# A nanobody against a bacterial PDZ domain protein

The surface covered by this nanobody lay across several strands of the target and their neighboring loops, mixing hydrophobic side chains with acidic ones. The target was a PDZ domain-containing protein from Pseudomonadota. Every structure here was computed, so every conclusion about binding is a prediction rather than a measurement.

Target sequence: MSGSGGGGGGGGGAADWDISCDTLVIETQLTSPNAAVIAGIQVNDVLPVESRQMNGMTVVVVVHNGQVAGGLAAPQLQRLRECMNAGTDYEAKVLSKSNGQVRVSVRPVSL

Starting nanobody: QVQLQESGGGLVQAGGSLRLSCAASGSISSFAYRGWYRQAPGKQREFVAISRARVTKYAGSVKGRFTISRDNAKNTVYLQMNSLEPEDTAVYYCNVKIGTTNYWGQGTQVTVSA

Computed backbone of the complex, before any changes:
């Protein structure tokens, strides 16, 4: 129980299991897809992910030509919000489009 | 369909600063690639800086001295050049990449005297 040694192997922070913002990837389906907007979207398109204020709430959405194509909902959504607030930008690559449904892979913007 | 116009070049003494501007015509996605390249006499055009959203990358020779930024409302990308050296003398070109298409400005001369 002595604290004086300073923990030769006991450094805590490196053991955090939080996903790094630059490795966070989410595969999901757009929620509430806007039919008019998604009509102009094709498989392999890469679209911005943005935070938008809607009715006093911050929501995370996928945007095409400045218009909301649909929202994002996933178990990792809170982590995504934290990473976006911390300054990481995300993009959504369209994986499939069928029967008014759009599936995307969300990942950090890269060069 | 996209036209780029550089400005802000000129003659400056070593250790000085310049800010280059690149105004674009037409609407450009915030996620398009925007960059700066330069070409010294007798040399090939070389990479200086590139950005996409808030992600940036710099050539090793300018890292820490140059900063790329943009103003989306003005449809303009900037290159802030500090601690200029004679080796930075070149024509500086703005670049925008949309899909597979590259758009280039006509260039602006930067001359750094010893």
């Amino acid at each position: 129980m002595s604290g004086s040694g300073g923990g030769g192997g006991g450094g805590g922070g490196a053991a955090d299991w939080d996903i790094s913002c630059d490795t966070l990837v989410i595969e999901t389906q757009l929620t509430s897809p806007n039919a008019a907007v998604i009509a102009g979207i094709q498989v392999n398109d890469v679209l911005p992910v943005e935070s938008r204020q809607m009715n006093g709430m911050t929501v995370v959405v996928v945007v095409h030509n400045g218009q909301v194509a649909g929202g994002l909902a996933a178990p990792q959504l809170q982590r995504l919000r934290e990473c976006m607030n911390a300054g990481t930008d995300y993009e959504a690559k369209v994986l499939s489009k069928s029967n008014g449904q759009v599936r995307v892979s969300v990942r950090p913007v890269s060069l | 369909q996209v036209q780029l116009q550089e400005s802000g070049g000129g003659l400056v003494q070593a250790g000085g600063s310049l800010r280059l501007s690149c105004a674009a015509s037409g609407s450009i996605s915030s996620f398009a690639y925007r960059g700066w390249y330069r070409q010294a006499p007798g040399k090939q055009r070389e990479f200086v800086a590139i950005s996409r959203a808030r992600v940036t990358k710099y050539a090793g020779s300018v890292k820490g001295r140059f900063t790329i930024s943009r103003d989306n409302a003005k449809n303009t990308v900037y290159l802030q050049m500090n601690s200029l050296e004679p080796e930075d003398t070149a024509v500086y070109y703005c670049n925008v990449k949309i899909g597979t298409t590259n758009y280039w400005g006509q260039g602006t001369q930067v001359t750094v005297s010893a």

Residues are numbered sequentially along each chain, without an antibody numbering scheme. At the start, the binder's Phe31 in CDR1 rested against target Pro48, Glu91 and Val109. In CDR2, Arg52 and Arg54 formed salt bridges with target Glu91 and Asp89, while Val55 lay against target Val109 and Leu111.

A script chose the mutations, always in the binder, and each variant was compared with the parent sequence, meaning the best design up to that point.

## CDR1 and CDR2 at the acidic and hydrophobic patches

S51T with R54V was disfavored by the calculation, which found no reliable binding pose. Ser51 had only grazed target Leu111, but Arg54 had paired with target Asp89 and touched Gly87. Valine cannot form that salt bridge, making it the likelier culprit.

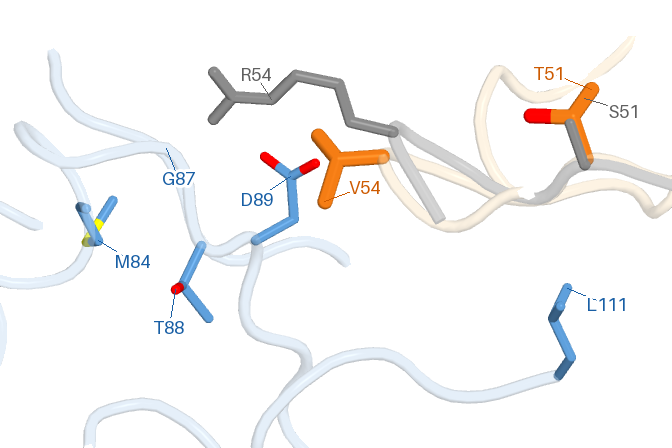
R54V and S51T overlaid on the parent's pose near target Gly87, Asp89 and Leu111, with old side chains gray, new ones orange and target residues blue. The close-ups each come from a single predicted structure, whose polar contacts are dashed; the text goes by what most predictions agree on, which may be fewer bonds.

F31L and V55F together were predicted to impair binding, and the placement of the nanobody became uncertain. Leucine removed the ring facing target Pro48, while phenylalanine added bulk beside target Val109 and Leu111. Either could have spoiled the fit.

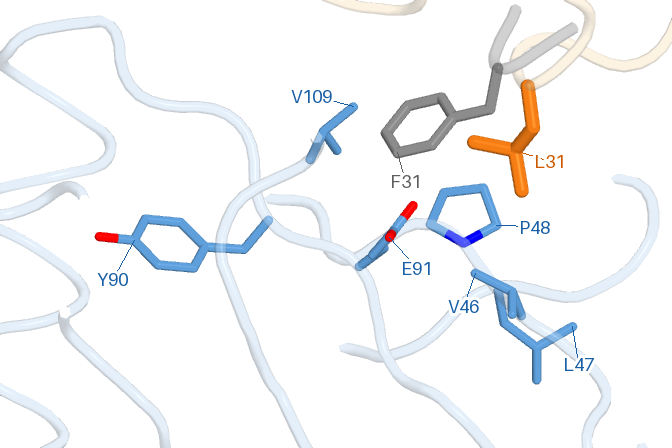
F31L overlaid on the parent's pose, by target Pro48, Glu91 and Val109.

The variant carrying Y33L and R54E came out behind in the prediction, also without a dependable pose. Tyr33 had leaned on target Leu111. The charge reversal looked more suspect, since glutamate would be expected to repel target Asp89.

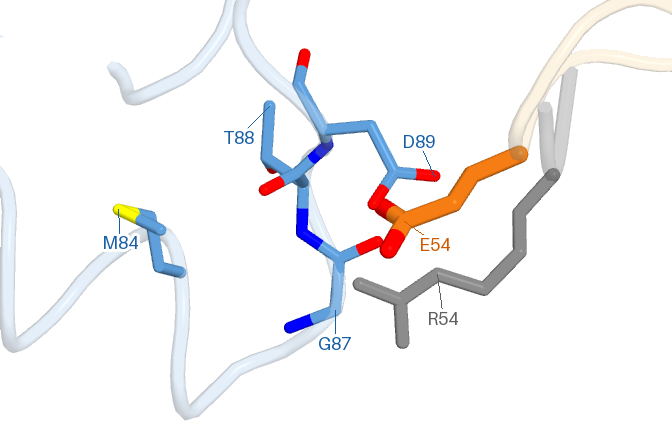
R54E overlaid on the parent's pose, by target Gly87 and Asp89.

## CDR3 and the surface around target Pro48

F31H with G99R was predicted to improve binding and became the parent sequence. His31 kept phenylalanine's contacts and added a hydrogen bond to the backbone of target Tyr90. Where Gly99 had made no lasting contact, Arg99 formed a salt bridge with target Asp45, lay against Gln42 and hydrogen-bonded to the Gly40 backbone. The binder's Arg52 also picked up target Leu111. Both mutations added plausible interactions, so neither could take sole credit.

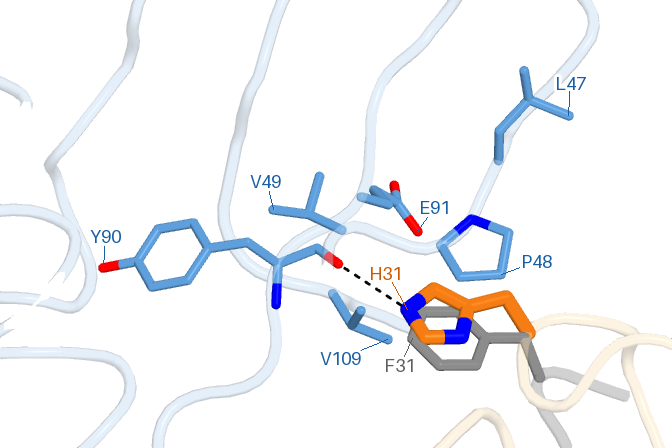
F31H beside target Pro48, Tyr90, Glu91 and Val109.

S51P, R52I, A53R and R99M were strongly disfavored by the calculation. No trustworthy complex emerged, perhaps because the salt bridges to target Glu91 and Asp45 were removed at once. Proline may also have distorted CDR2, and arginine may have crowded the space Ala53 filled by target Asp89 and Val109.

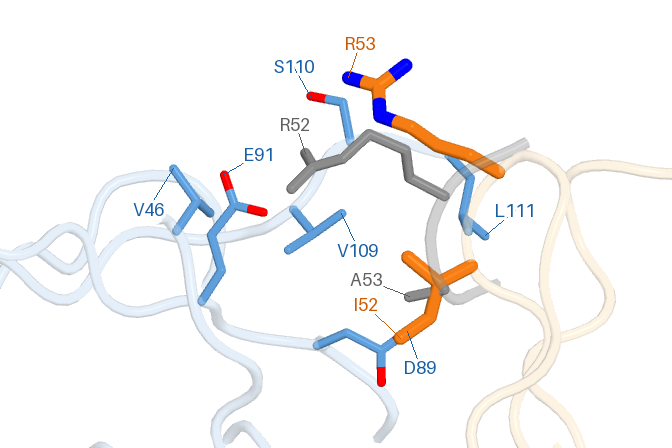
R52I and A53R near target Asp89, Glu91 and Val109.

Combining H31F, Y33P, V55L and R99S was expected to hurt a great deal, and left the pose unresolved. Phenylalanine could not supply His31's side-chain hydrogen bonding, serine lacked Arg99's reach and charge, and proline might have strained CDR1.

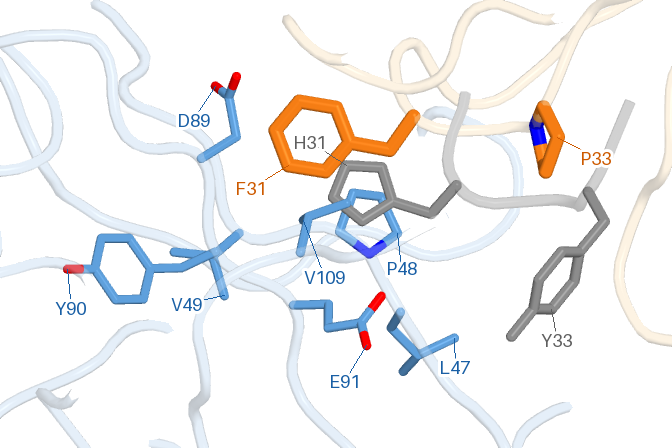
H31F and Y33P near target Pro48, Tyr90 and Val109.

R34M, V55L, R99G and N102D came out behind in the prediction. Leu55 kept valine's partners and added target Ser110, but Gly99 lost all of arginine's contacts. The binder's Arg52 slipped off target Leu111, and Ala53 off Val109. With positions 34 and 102 making no sustained contact, losing the CDR3 salt bridge was a reasonable explanation.

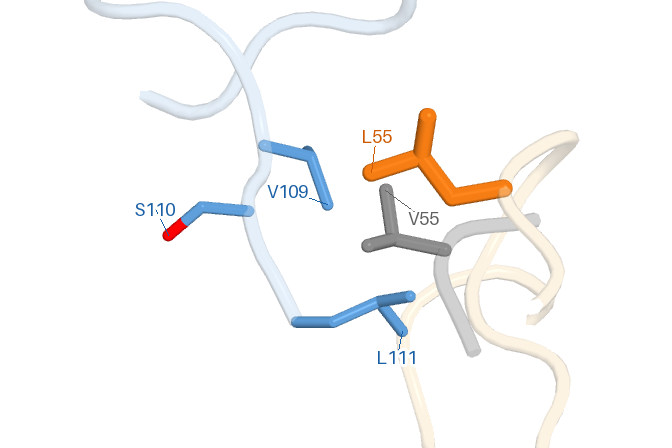
V55L against target Val109, Ser110 and Leu111.

H31W plus S51T was predicted to impair binding severely, with no convincing pose. Tryptophan put a much larger ring where histidine had bonded to the backbone of target Tyr90, and threonine added a methyl group near target Leu111. The earlier contacts did not explain so large a drop.

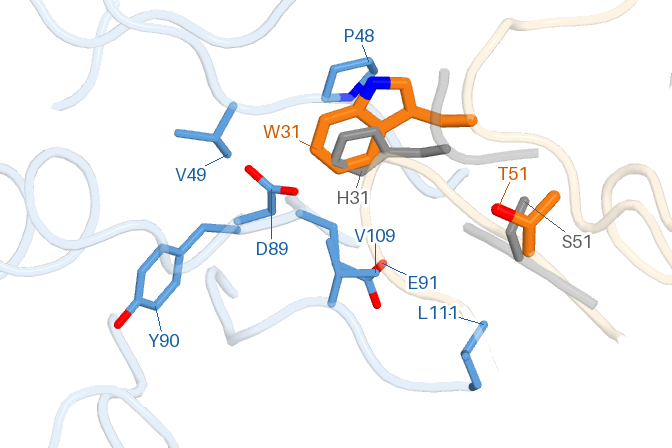
H31W and S51T with target Pro48, Tyr90, Val109 and Leu111.

S30H, H31W, Y33T and T56V were favored by the calculation, and all were carried forward. Trp31 covered target Pro48, Glu91 and Val109, though without histidine's hydrogen bond. His30 brushed target Glu50, Thr33 and Val56 only skimmed target Leu111, and the binder's Lys57 now settled against that leucine. The effect of tryptophan thus seemed to depend on its neighbors. Shrinking Tyr33 may have made room for it, although no variant isolated that effect.

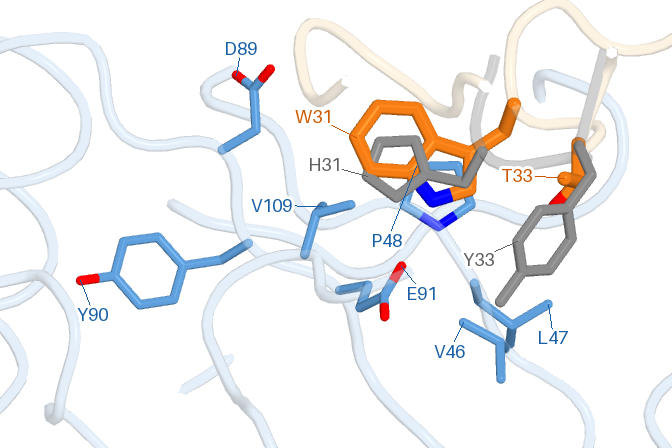
H31W and Y33T near target Pro48, Glu91 and Val109.

From this parent sequence, W31H, V55L, R99H and N102D fell far behind in the prediction, and the docking became unreliable. Histidine offered less surface to target Pro48 and Val109 than Trp31 had. At position 99, it was a short, mostly neutral substitute for the arginine facing target Asp45.

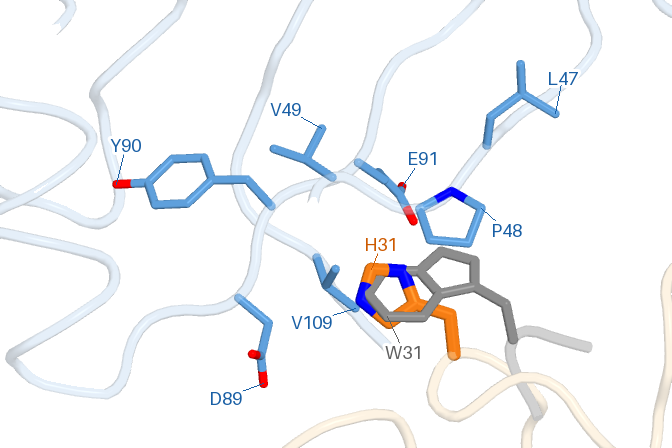
W31H beside target Pro48, Tyr90 and Val109.

## The salt bridges and the rim near target Leu111

R54A, V56I, K57E and R99I were expected to hurt badly. The model could not place this variant with confidence. Both replaced arginines had been paired with target aspartates, and Lys57, which had rested on target Leu111, became acidic. Stripping so much positive charge probably suited this surface poorly.

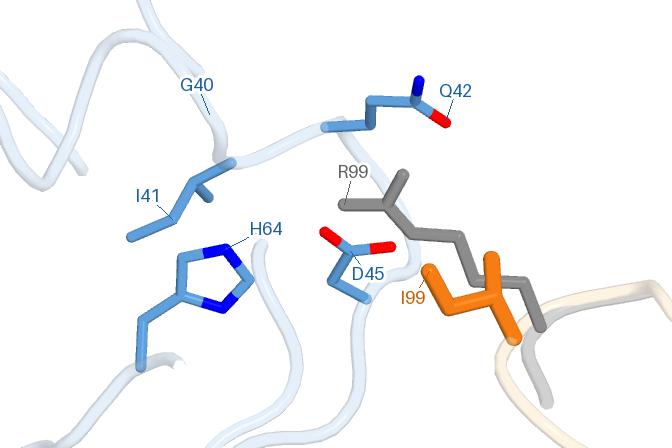
R99I overlaid on the parent's pose, by target Gly40, Gln42 and Asp45.

A32H, S51T, K97R and N102D came out ahead in the prediction, giving a new parent sequence. Thr51 grazed target Leu111 just as serine had, and the other positions made no steady contact before or after. The contacts therefore did not explain the gain, which might have involved the shape of the loops. S51T and N102D had both appeared in disfavored variants, a reminder that a group's outcome says little about each member.

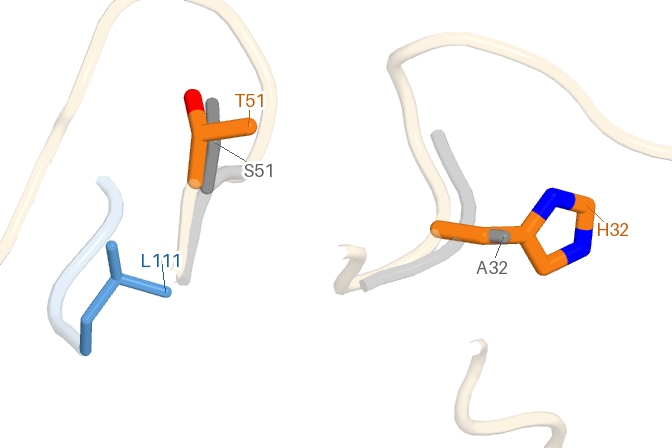
S51T and A32H, shown with target Leu111.

R54F with R99G was heavily disfavored by the calculation and yielded no credible pose. Neither replacement could pair with an aspartate, so the salt bridges to target Asp89 and Asp45 were both forfeited.

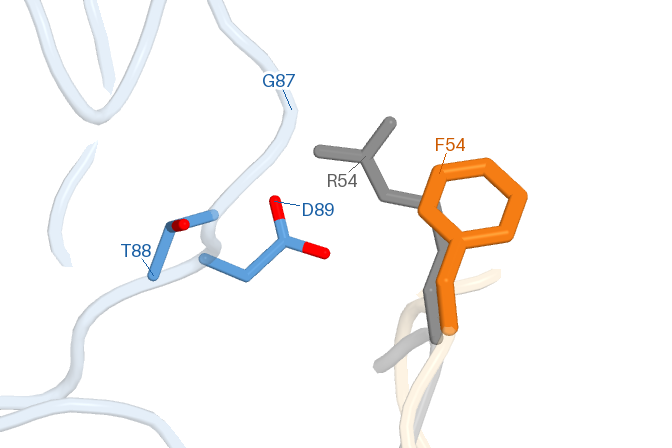
R54F beside target Gly87, Thr88 and Asp89.

A53V, R54K, V55A and R99H were predicted to impair binding sharply. Lys54 preserved the salt bridge to target Asp89 and the hydrogen bond to Gly87, but lost arginine's packing and the backbone hydrogen bond to Asp89. His99 kept only a hydrogen bond to target Asp45. Val53 gained target Val109 as Ala55 lost it. Retaining polar links to both aspartates was apparently not enough.

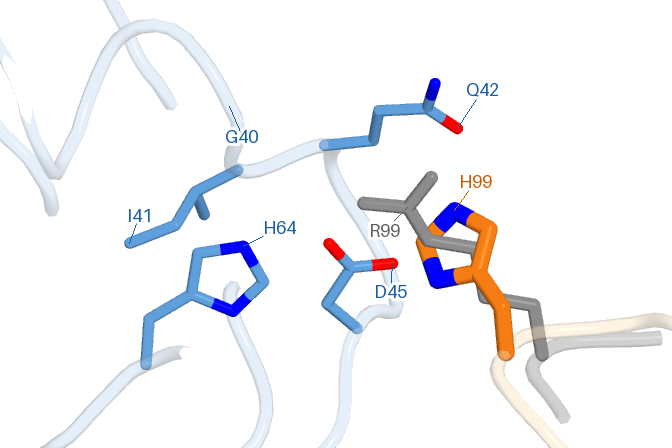
R99H near target Gly40, Gln42 and Asp45.

## The hydrophobic patch around target Val109

W31F, V55L, V56T and R99G came out far behind in the prediction. In the parent sequence, Trp31 now touched target Pro48, Tyr90 and Val109, and phenylalanine missed Tyr90. Gly99 gave up the CDR3 contacts, while the binder's Arg52 and Lys57 both left target Leu111. Leu55 again reached target Ser110, which evidently did not compensate, and Thr56 remained marginal.

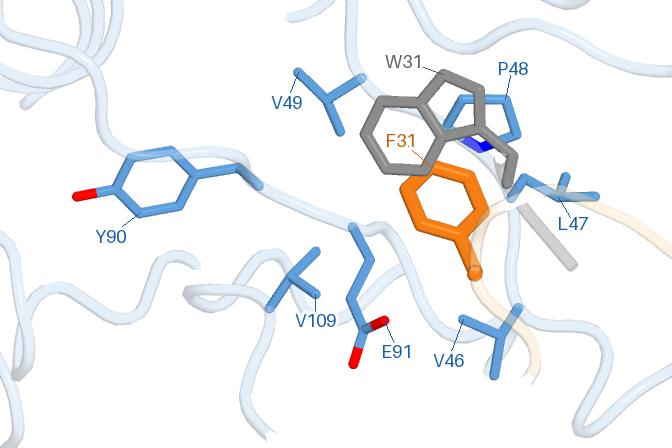
W31F against target Pro48, Tyr90 and Val109.

The calculation strongly disfavored W31F, R54G, V55H and R99Q, settling on no clear pose. These mutations removed the charges facing target Asp89 and Asp45, shrank the ring over target Pro48 and put a polar group beside Val109 and Leu111. Any of them could have contributed.

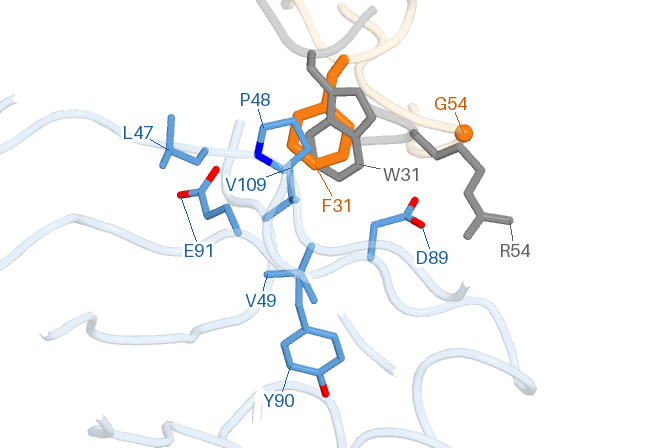
W31F and R54G with target Pro48, Asp89 and Val109.

W31V and R54Y were expected to hurt considerably, even with Arg99 intact. The pose was again uncertain. Valine probably covered too little of target Pro48 and Val109, and tyrosine had no positive charge to offer target Asp89.

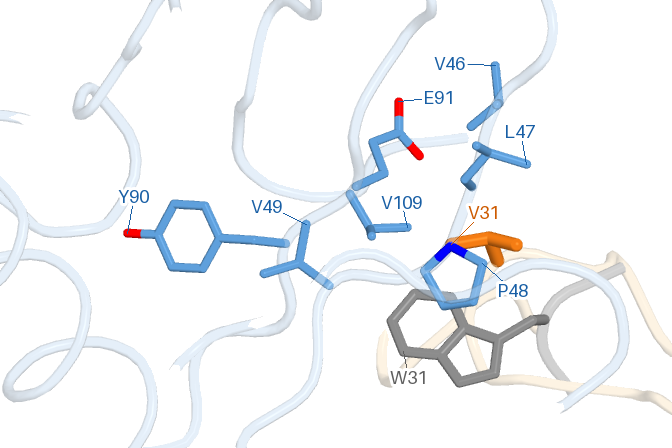
W31V near target Pro48, Tyr90 and Val109.

Pairing W31F with V55A was predicted to impair binding greatly. Phe31 kept tryptophan's partners and added target Glu91, but Ala55 lost target Val109. The binder's Arg99 traded its hydrogen bond to target Gly40 for one to Gln42. Because the salt bridges survived, the result suggested that hydrophobic filling mattered in its own right, though the two mutations could not be separated.

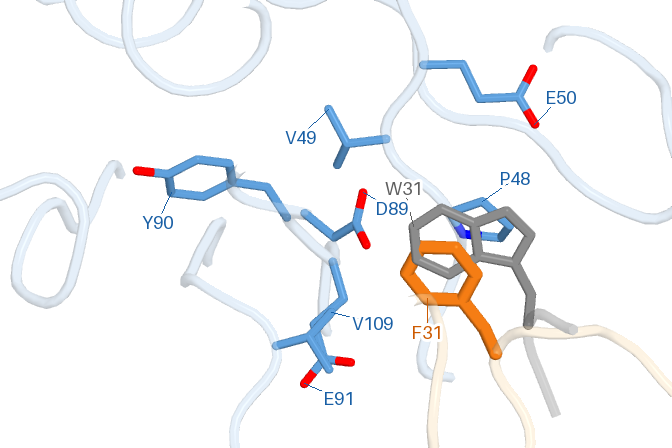
W31F among target Pro48, Tyr90, Glu91 and Val109.

T51N, A53G, V55F and V56I landed far behind in the prediction, without a well-defined complex. Positions 51 and 56 had been peripheral. More likely, glycine loosened the turn against target Asp89, or phenylalanine was too bulky beside target Val109 and Leu111.

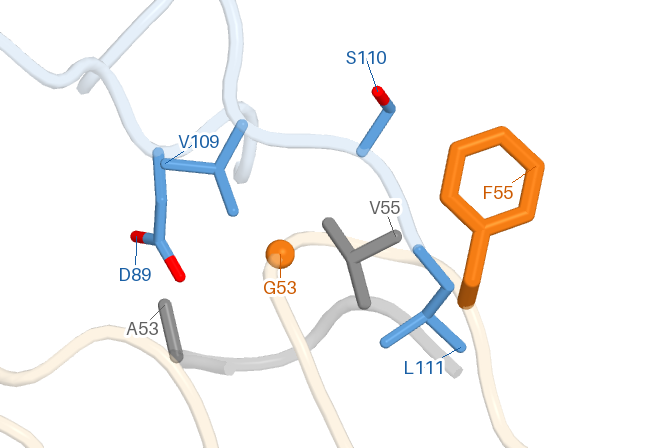
V55F and A53G near target Asp89, Val109 and Leu111.

## What this surface wanted

The best design was the variant that introduced A32H, S51T, K97R and N102D. It also carried S30H, F31W, Y33T, T56V and G99R relative to the start. It came out far ahead of the starting nanobody in the prediction, with a confidently modelled interface.

Final nanobody: QVQLQESGGGLVQAGGSLRLSCAASGSISHWHTRGWYRQAPGKQREFVAITRARVVKYAGSVKGRFTISRDNAKNTVYLQMNSLEPEDTAVYYCNVRIRTTDYWGQGTQVTVSA

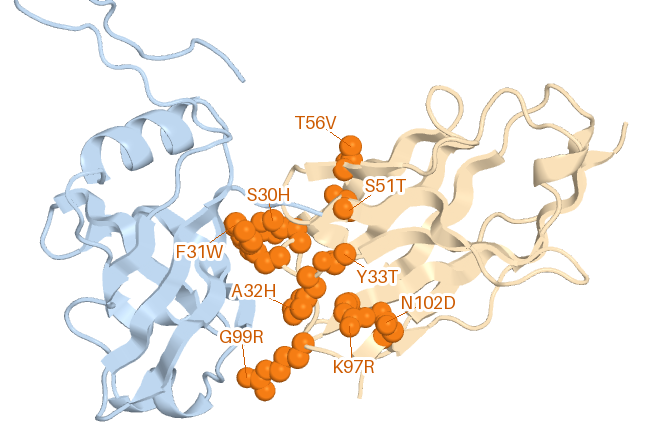
The final complex, with the target pale blue, the binder pale orange and side chains that differ from the start as orange spheres.

The predictions favored arginines at binder positions 52, 54 and 99, facing target Glu91, Asp89 and Asp45 respectively. Each combined a salt bridge with packing and a hydrogen bond to the target backbone. Support was broadest at 54 and 99, since Arg52 was replaced in only one variant.

They also favored a large aromatic ring at binder position 31 over target Pro48, Tyr90 and Val109, with tryptophan doing best in designs that included Thr33. Compact Ala53 sat against target Asp89, and Val55 spanned target Val109 and Leu111, with the binder's Ile50 and Lys57 helping to cover that leucine.

The changes to avoid, by these calculations, were replacing the arginines, shrinking Trp31 in its final setting, and making Val55 larger, smaller or polar. Because mutations always came in groups, these were patterns across variants, and no single substitution was tested alone.